The binder covers one face of a ubiquitin-like domain-containing protein from sordariomyceta: a hydrophobic patch on the β-sheet, the loops beside it and the tail that ends the sequence shown. All structures and effects on binding described here are computed by structure prediction, not measured.

Target sequence: MLIKVRTLTGKEIELDVEADNKIERVKEKVEEKEGIPPVQQRLIYGGKQMADDKLVQDYDLEPGATLHLVLALRGGI

Starting binder, a helical miniprotein of 84 residues: SSPSEERELQELLKIFARLTIEYFRPYVERRIREVKASGGSEAELKEVVDELAEHAKDNFGGNEALFNRFKNILLENLREILAQ

Folding the sequences together gives this model.
């Protein structure tokens, strides 16, 4: 199914994902297109950060759904 | 951008501000206690905002208007925490 990933600046990419993909796999697909390592990615849908070990189907995504991508906060504290 | 896109952007900025505060919760709590102890000045609260926002700055791609919107939302959240 085709979904969109959008950044705060409005950059948007399209991904082809499967219902049984883990969110970790979705982040790998983002890396393939944008070069951002999955560890630096925070995916947001429905007002919540998506968990890497959950499946696409666990979030009830519909074709054309938009995920929001924010980068990891810089902060060794 | 359309009114619906603007509402979506505002929602995302609010979510990201909350995520930022939660990520740095022990730091935020300490800094708010310090601000309370020194009289609760707006200038000191804005210093806390600037410290938090620096950690998120790369997300804004140099868009100052968008970054300032994010900082204002952080400030609103910190005012609420300060009032408790």
């Amino acid at each position: 199914m085709l979904i969109k990933v959008r950044t705060l600046t409005g950059k948007e990419i399209e991904l082809d994902v499967e219902a049984d993909n883990k969110i970790e796999r979705v982040k790998e697909k983002v890396e393939e297109k944008e070069g951002i390592p999955p560890v630096q990615q925070r995916l947001i849908y429905g007002g919540k950060q998506m968990a890497d070990d959950k499946l696409v189907q666990d979030y009830d995504l519909e074709p054309g759904a938009t995920l929001h991508l924010v980068l990891a906060l810089r902060g060794g504290i | 951008s359309s009114p619906s896109e603007e509402r979506e952007l505002q929602e995302l900025l609010k979510i990201f501000a909350r995520l930022t505060i939660e990520y740095f919760r022990p730091y935020v709590e300490r800094r708010i206690r310090e601000v309370k102890a020194s009289g609760g000045s707006e200038a000191e609260l804005k210093e806390v905002v600037d410290e938090l926002a620096e950690h998120a700055k790369d997300n804004f791609g140099g868009n100052e208007a968008l970054f300032n919107r994010f900082k204002n939302i952080l400030l609103e959240n910190l005012r609420e925490i300060l009032a408790q």

The binder's first helix lies across target Leu8, Ile44, His68, Val70 and Leu73. Its second helix also touches target Leu8 and follows the tail past Leu71 to Arg74. Every substitution is made in the binder, on the best design so far, called the current lead.

## Step 1: His55→Gln/Asn63→Glu

His55, in the second helix, rests against target Arg74 and hydrogen-bonds to its backbone, while the loop residue Asn63 has no steady contact. The variant is predicted to be a far better binder than the start and becomes the current lead.

Gln55 keeps the backbone pairing with target Arg74, touches Ile77 and hydrogen-bonds to the Gly75 backbone. Binder Glu63 and Leu66 now meet target Thr9, and binder Leu13 meets target Leu8. The broader interface probably explains the gain, though neither substitution can be credited alone.

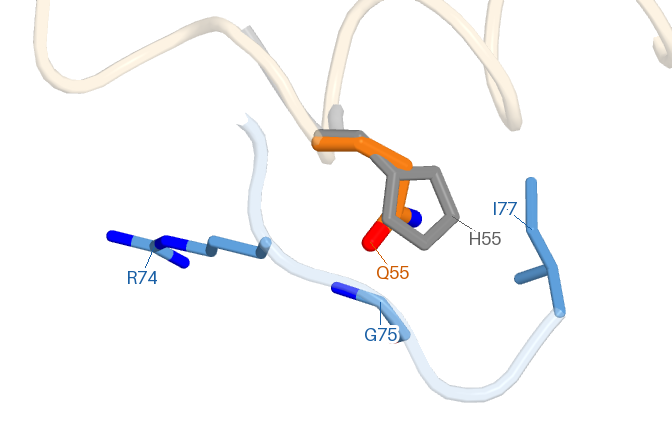
His55→Gln with target Arg74, Gly75 and Ile77, showing the old side chain in gray, the new in orange and target residues in blue. Only one of the repeated predictions is pictured each time, with dashes for its possible hydrogen bonds; the text follows the consensus of the predictions, so the two can differ.

## Step 2: Phe24→Tyr

Phe24, in the first helix, lies against target Leu73, Gly75 and Ile77. In this variant, the modelled interaction is weakened. Tyr24 hydrogen-bonds to the target Arg74 backbone, but both it and binder Gln55 lose hold of target Gly75, suggesting that the hydroxyl disturbs the seating of the tail.

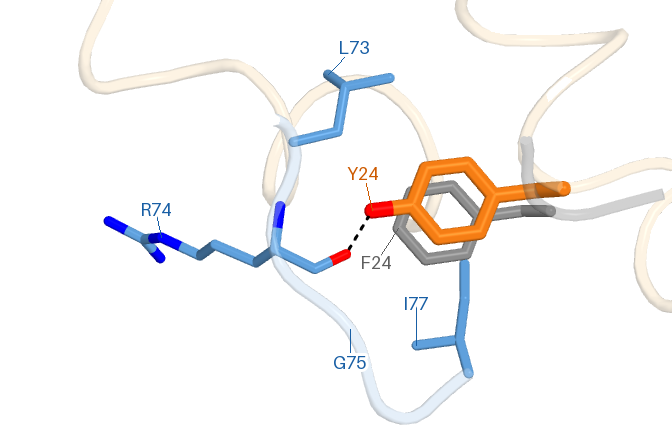
Phe24→Tyr with target Leu73, Arg74, Gly75 and Ile77.

## Step 3: Phe24→Asn/Gln55→Val

Both original residues hold the target's tail. With these substitutions, affinity is expected to fall sharply. Asn24 only grazes the tail, and Val55 touches target Leu73 and Ile77 without the former hydrogen bonds. Binder Asp58 also loses its salt bridge to target Arg74, so both nonpolar and polar anchoring appear to suffer.

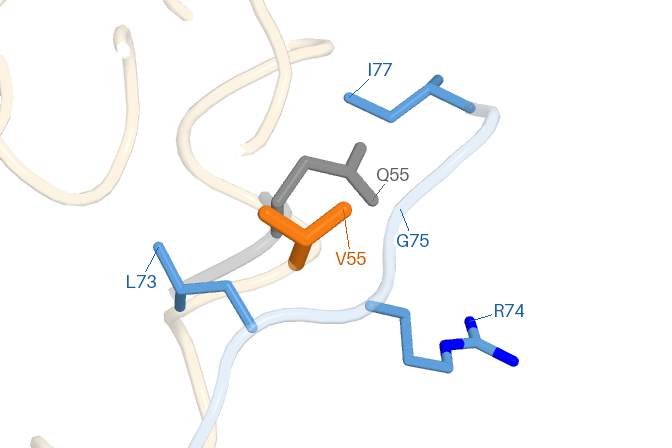
Gln55→Val with target Leu73, Arg74, Gly75 and Ile77.

## Step 4: Leu13→Trp/Leu66→Tyr

Leu13, in the first helix, touches target Leu8, and Leu66, in the third, touches target Leu8 and Thr9. The variant is predicted to bind less well than the current lead. Trp13 adds a hydrogen bond to the target Leu8 backbone, but Tyr66 keeps only Thr9, and binder Ile15 leaves target Ile44. The larger rings may shift the binder on the sheet.

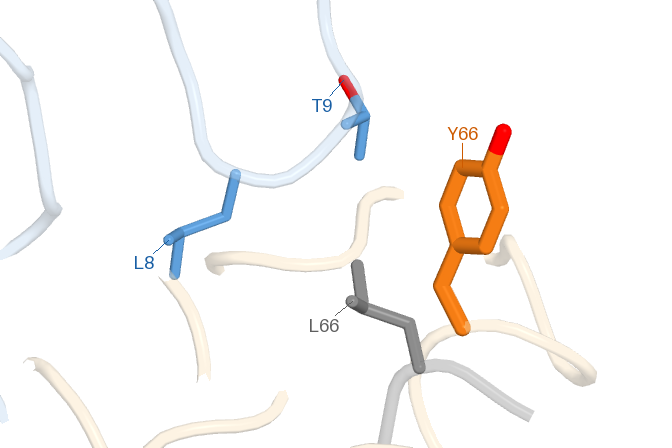
Leu66→Tyr with target Leu8 and Thr9.

## Step 5: Phe24→Glu/Phe60→Tyr

Phe24 supports the target's tail, and Phe60, in the second helix, contacts target Leu8. The computed interaction is greatly weakened. The binder cannot be placed reliably, so no contacts explain this, although adding a charge and a hydroxyl at nonpolar sites is plausibly costly.

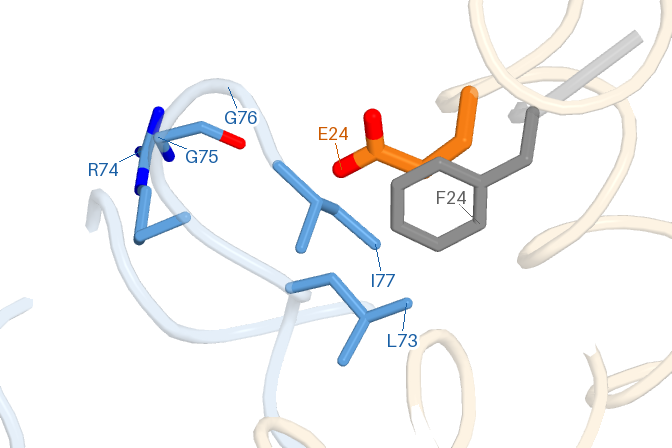
Phe24→Glu with the target tail from Leu73 to Ile77.

## Step 6: Ile15→Tyr/Glu51→Ser

Ile15, in the first helix, sits on target Ile44 and Gly47, while Glu51, in the second, just brushes target Ile77. Affinity is expected to stay about level, and the current lead is kept. Tyr15 retains target Ile44 but not Gly47, Ser51 remains marginal, and binder Leu13 leaves target Leu8. Both positions seem fairly tolerant.

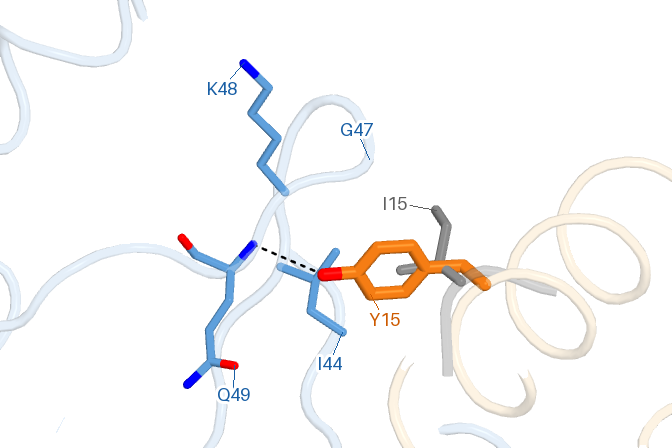
Ile15→Tyr with target Ile44, Gly47, Lys48 and Gln49.

## Step 7: Glu63→Asp

Glu63 reaches from its loop to target Thr9. The variant is predicted to bind about as well as the current lead and is not carried forward. The shorter Asp63 has no steady contact, while binder Glu8 gains one with target His68. The contact from position 63 probably matters little, hinting that Gln55 contributes more in step 1.

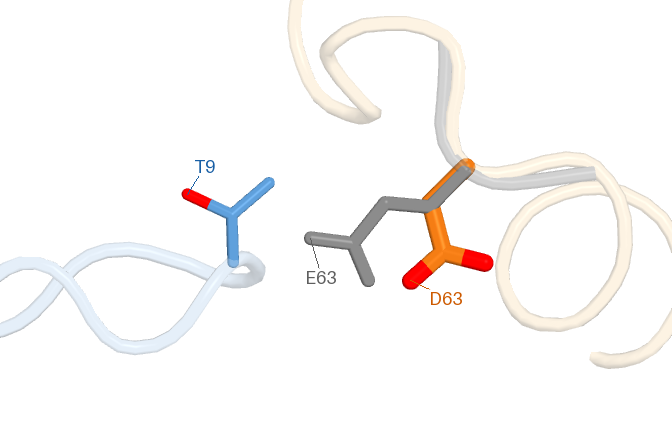
Glu63→Asp with target Thr9.

## Step 8: Glu5→Lys/Asn59→Glu

Glu5, early in the first helix, skims target Arg6. Asn59, in the second, contacts target Leu8, Val70 and Leu71 and hydrogen-bonds to the Leu71 backbone. The modelled interaction is much weaker, with no dependable binding geometry. Lys5 may repel target Arg6, and Glu59 may bury a charge while removing a hydrogen-bond donor.

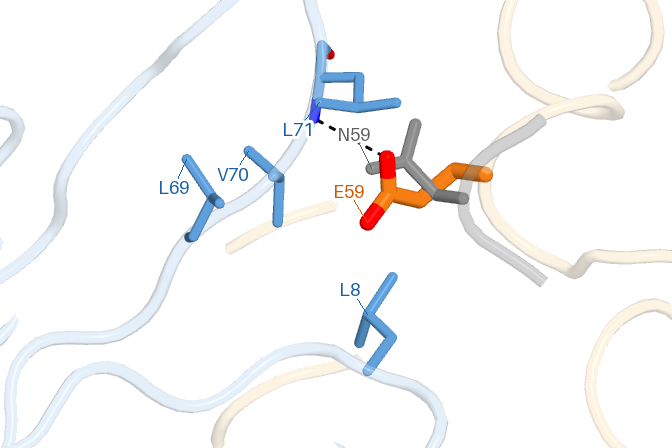
Asn59→Glu with target Leu8, Leu69, Val70 and Leu71.

## Step 9: Phe16→Val/Phe24→Asp

Phe16, in the first helix, spans target Leu8, Val70 and Leu73, and Phe24 continues along the tail. Predicted affinity drops steeply. Val16 reaches only target Val70, Asp24 has no lasting contact, and binder Thr20 and Gln55 lose packing against the tail. Removing both rings probably leaves this nonpolar surface poorly covered.

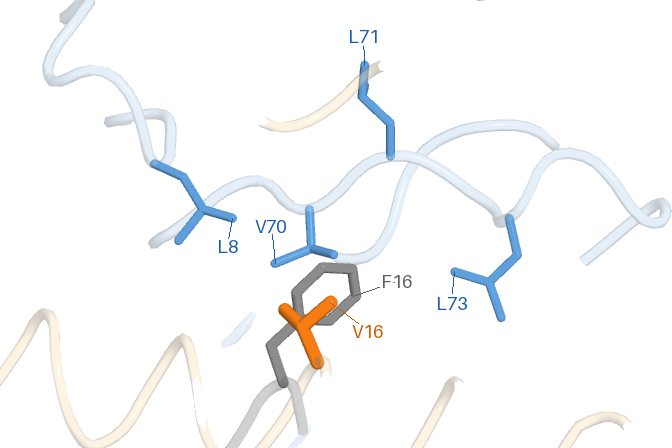
Phe16→Val with target Leu8, Val70, Leu71 and Leu73.

## Step 10: Phe16→Leu/Thr20→Val

Thr20 lies one turn beyond Phe16 and shares its contact with target Leu73. The variant is predicted to be a worse binder than the current lead. Val20 keeps that contact, but Leu16 scarcely reaches its three former partners, and binder Asn59 loses target Val70. Leucine may be too small here, though Val20 could also contribute.

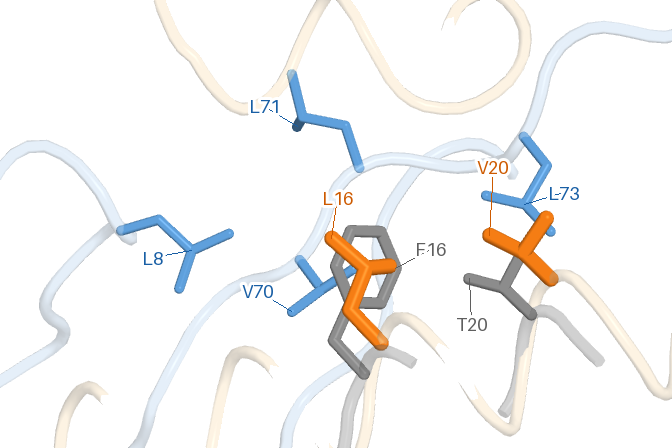
Phe16→Leu/Thr20→Val with target Leu8, Val70, Leu71 and Leu73.

## Step 11: Leu19→Met

In the current lead, Leu19 of the first helix makes only glancing contact with target Ile44 and Gln49. The computed interaction is strengthened, and the variant becomes the current lead. Met19 settles against target Ile44, probably because its longer, flexible side chain reaches where branched leucine falls short.

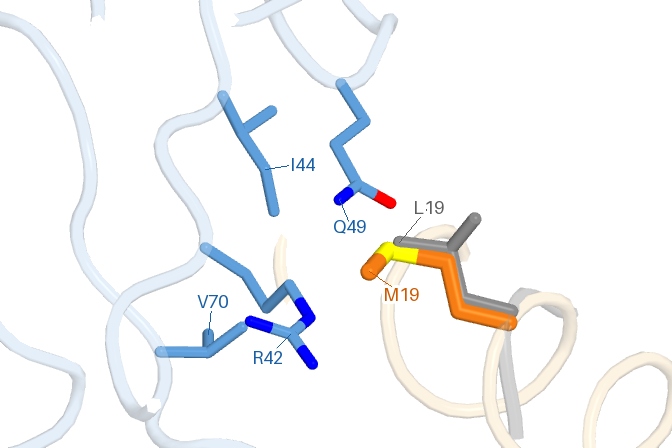
Leu19→Met with target Arg42, Ile44, Gln49 and Val70.

## Step 12: Phe60→Leu

Phe60 presses on target Leu8. With leucine here, affinity is expected to decrease greatly. Leu60 hardly meets target Leu8 or Thr9, binder Glu63 loses target Thr9, and binder Phe24 trades target Gly75 for Arg74. Hydrophobicity alone seems insufficient without the size and shape of the phenyl ring.

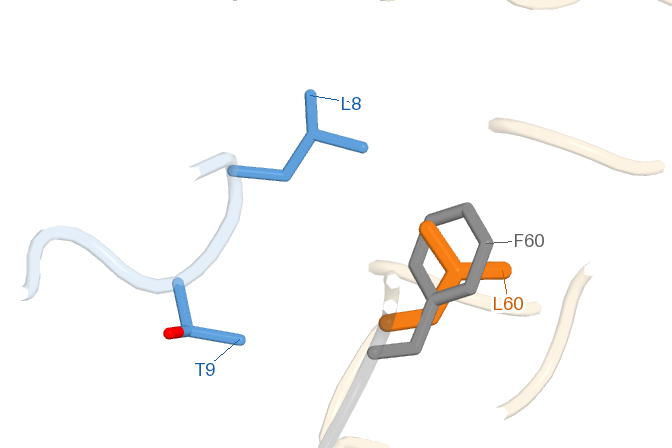
Phe60→Leu with target Leu8 and Thr9.

## Step 13: Lys57→Ala

Lys57, in the second helix, has no steady target contact. The variant is predicted to be about as good a binder as the current lead, which is retained. Ala57 only brushes target Arg74, consistent with a peripheral position.

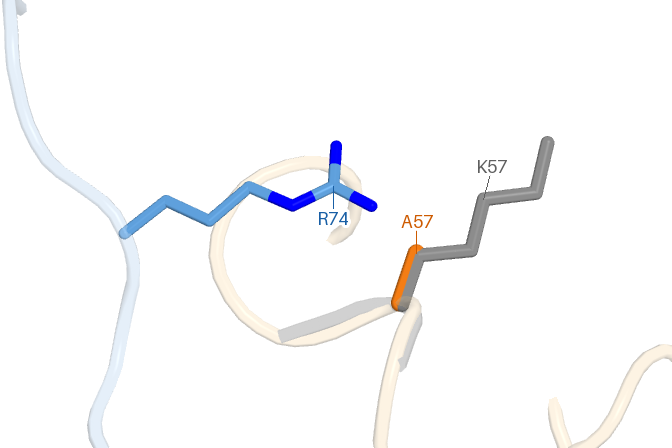
Lys57→Ala with target Arg74.

## Step 14: Leu12→Ser/Tyr23→Met

In the first helix, Leu12 contacts target Leu8 and His68, and Tyr23 contacts target Leu73. The modelled interaction is severely weakened. Ser12 hydrogen-bonds to target His68, but it and binder Asn59 both lose target Leu8. Met23 keeps its partner, and binder Met19 gains target Arg42. Uncovering target Leu8 is a likely cost, though losing the tyrosine ring may also matter.

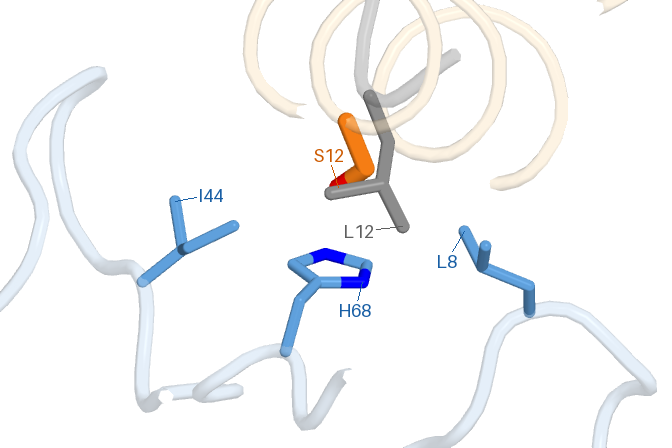
Leu12→Ser with target Leu8, Ile44 and His68.

## Step 15: Thr20→Ile/Tyr27→Phe

Thr20 touches target Leu73, and Tyr27, farther along the first helix, touches target Ile77. Affinity is expected to fall a long way. Both new residues keep these partners, and only the contact between binder Leu13 and target Leu8 disappears. The contacts do not explain so large a loss.

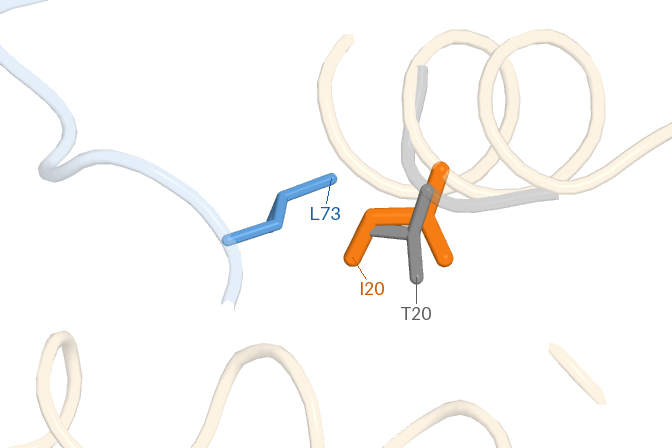
Thr20→Ile with target Leu73.

## Step 16: Gln55→Asn

Gln55 engages target Arg74, Gly75 and Ile77. The variant is predicted to bind more weakly than the current lead. Asn55 keeps its packing and backbone pairing with target Arg74 but loses the other two partners. Being one methylene shorter, it probably cannot reach the end of the tail.

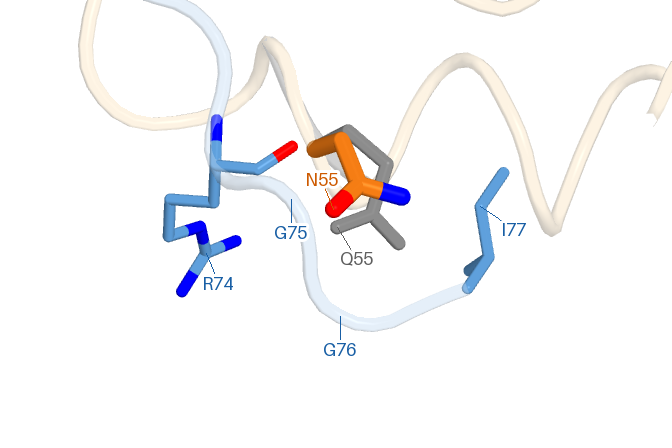
Gln55→Asn with target Arg74, Gly75, Gly76 and Ile77.

## Step 17: Leu12→Val/Tyr27→Phe

Leu12 lies on target Leu8 and His68, and Tyr27 on target Ile77. The computed interaction is strengthened, and both substitutions enter the current lead.

Val12 and Phe27 keep the same partners. Target Leu8 gains binder Leu9 and loses binder Asn59, while binder Met19 reaches target Gln49. A smaller but still nonpolar residue at position 12 may let the helix sit closer, although neither substitution is isolated. Because Phe27 is accepted here, Ile20 is the likelier cause of the loss in step 15.

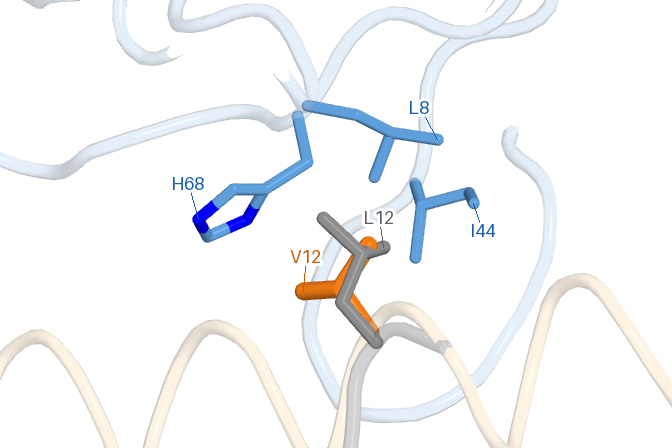
Leu12→Val with target Leu8, Ile44 and His68.

## Step 18: Glu51→Phe

Glu51 sits at the rim, just grazing target Ile77. Affinity is expected to decrease, so the current lead stands. Phe51 finds no steady partner. Binder Glu54 gains a salt bridge to target Arg74 and binder Asn59 regains target Leu8, but binder Phe24 and Phe27 both lose the end of the tail, which may outweigh those gains.

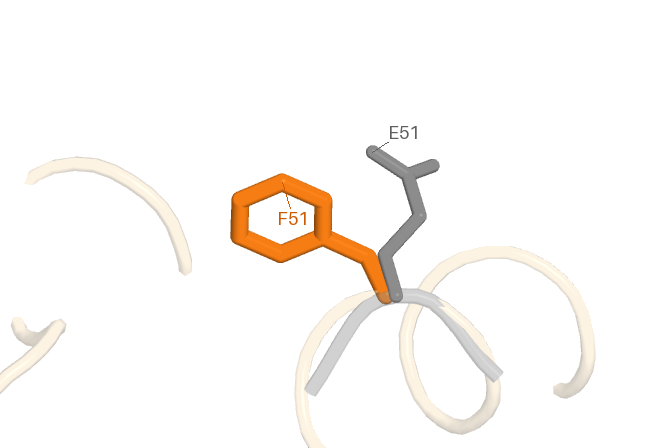
Glu51→Phe, with no target residue near enough to be drawn.

## What the predictions favor

The best design comes from step 17 and carries Leu12→Val/Leu19→Met/Tyr27→Phe/His55→Gln/Asn63→Glu. Its interface is modelled with confidence, and it is predicted to bind far better than the start.

Final sequence: SSPSEERELQEVLKIFARMTIEYFRPFVERRIREVKASGGSEAELKEVVDELAEQAKDNFGGEEALFNRFKNILLENLREILAQ

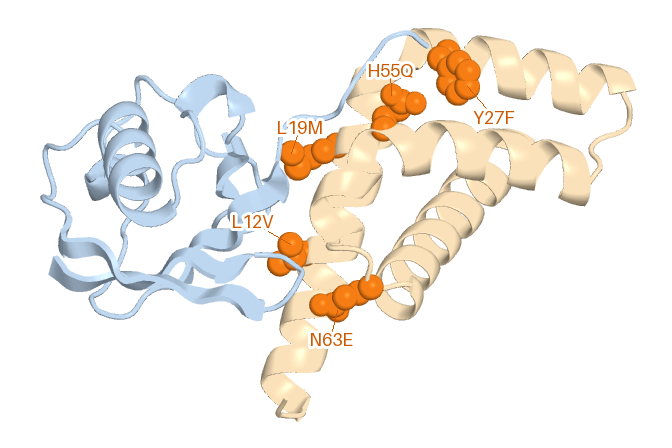
The final complex, with the target in pale blue, the binder in pale orange and side chains that differ from the start as orange spheres.

Over target Leu8, Ile44 and Val70, the predictions favor closely fitted nonpolar side chains: phenylalanine at binder positions 16 and 60, methionine at 19 and a compact aliphatic residue at 12. Beside them, neutral binder Asn59 hydrogen-bonds to the target backbone.

Along the tail, they favor binder Phe24 against target Leu73 and Ile77, and glutamine at 55, long enough to reach the target Gly75 backbone. The best design also has aromatic residues at 23 and 27, threonine at 20, and salt bridges from binder Glu8 and Asp58 to target Arg6 and Arg74, respectively.

Binder positions 15, 57 and 63 appear to tolerate the replacements tried. Single substitutions argue against a hydroxyl on the ring at 24, shorter side chains at 55 or 60, and phenylalanine at 51. Paired substitutions argue, less certainly, against shrinking 16, polar or charged residues at 12 and 24, a charge at 59, isoleucine at 20 and large rings at 13 and 66. An extra hydrogen bond does not appear to repay lost packing on this surface.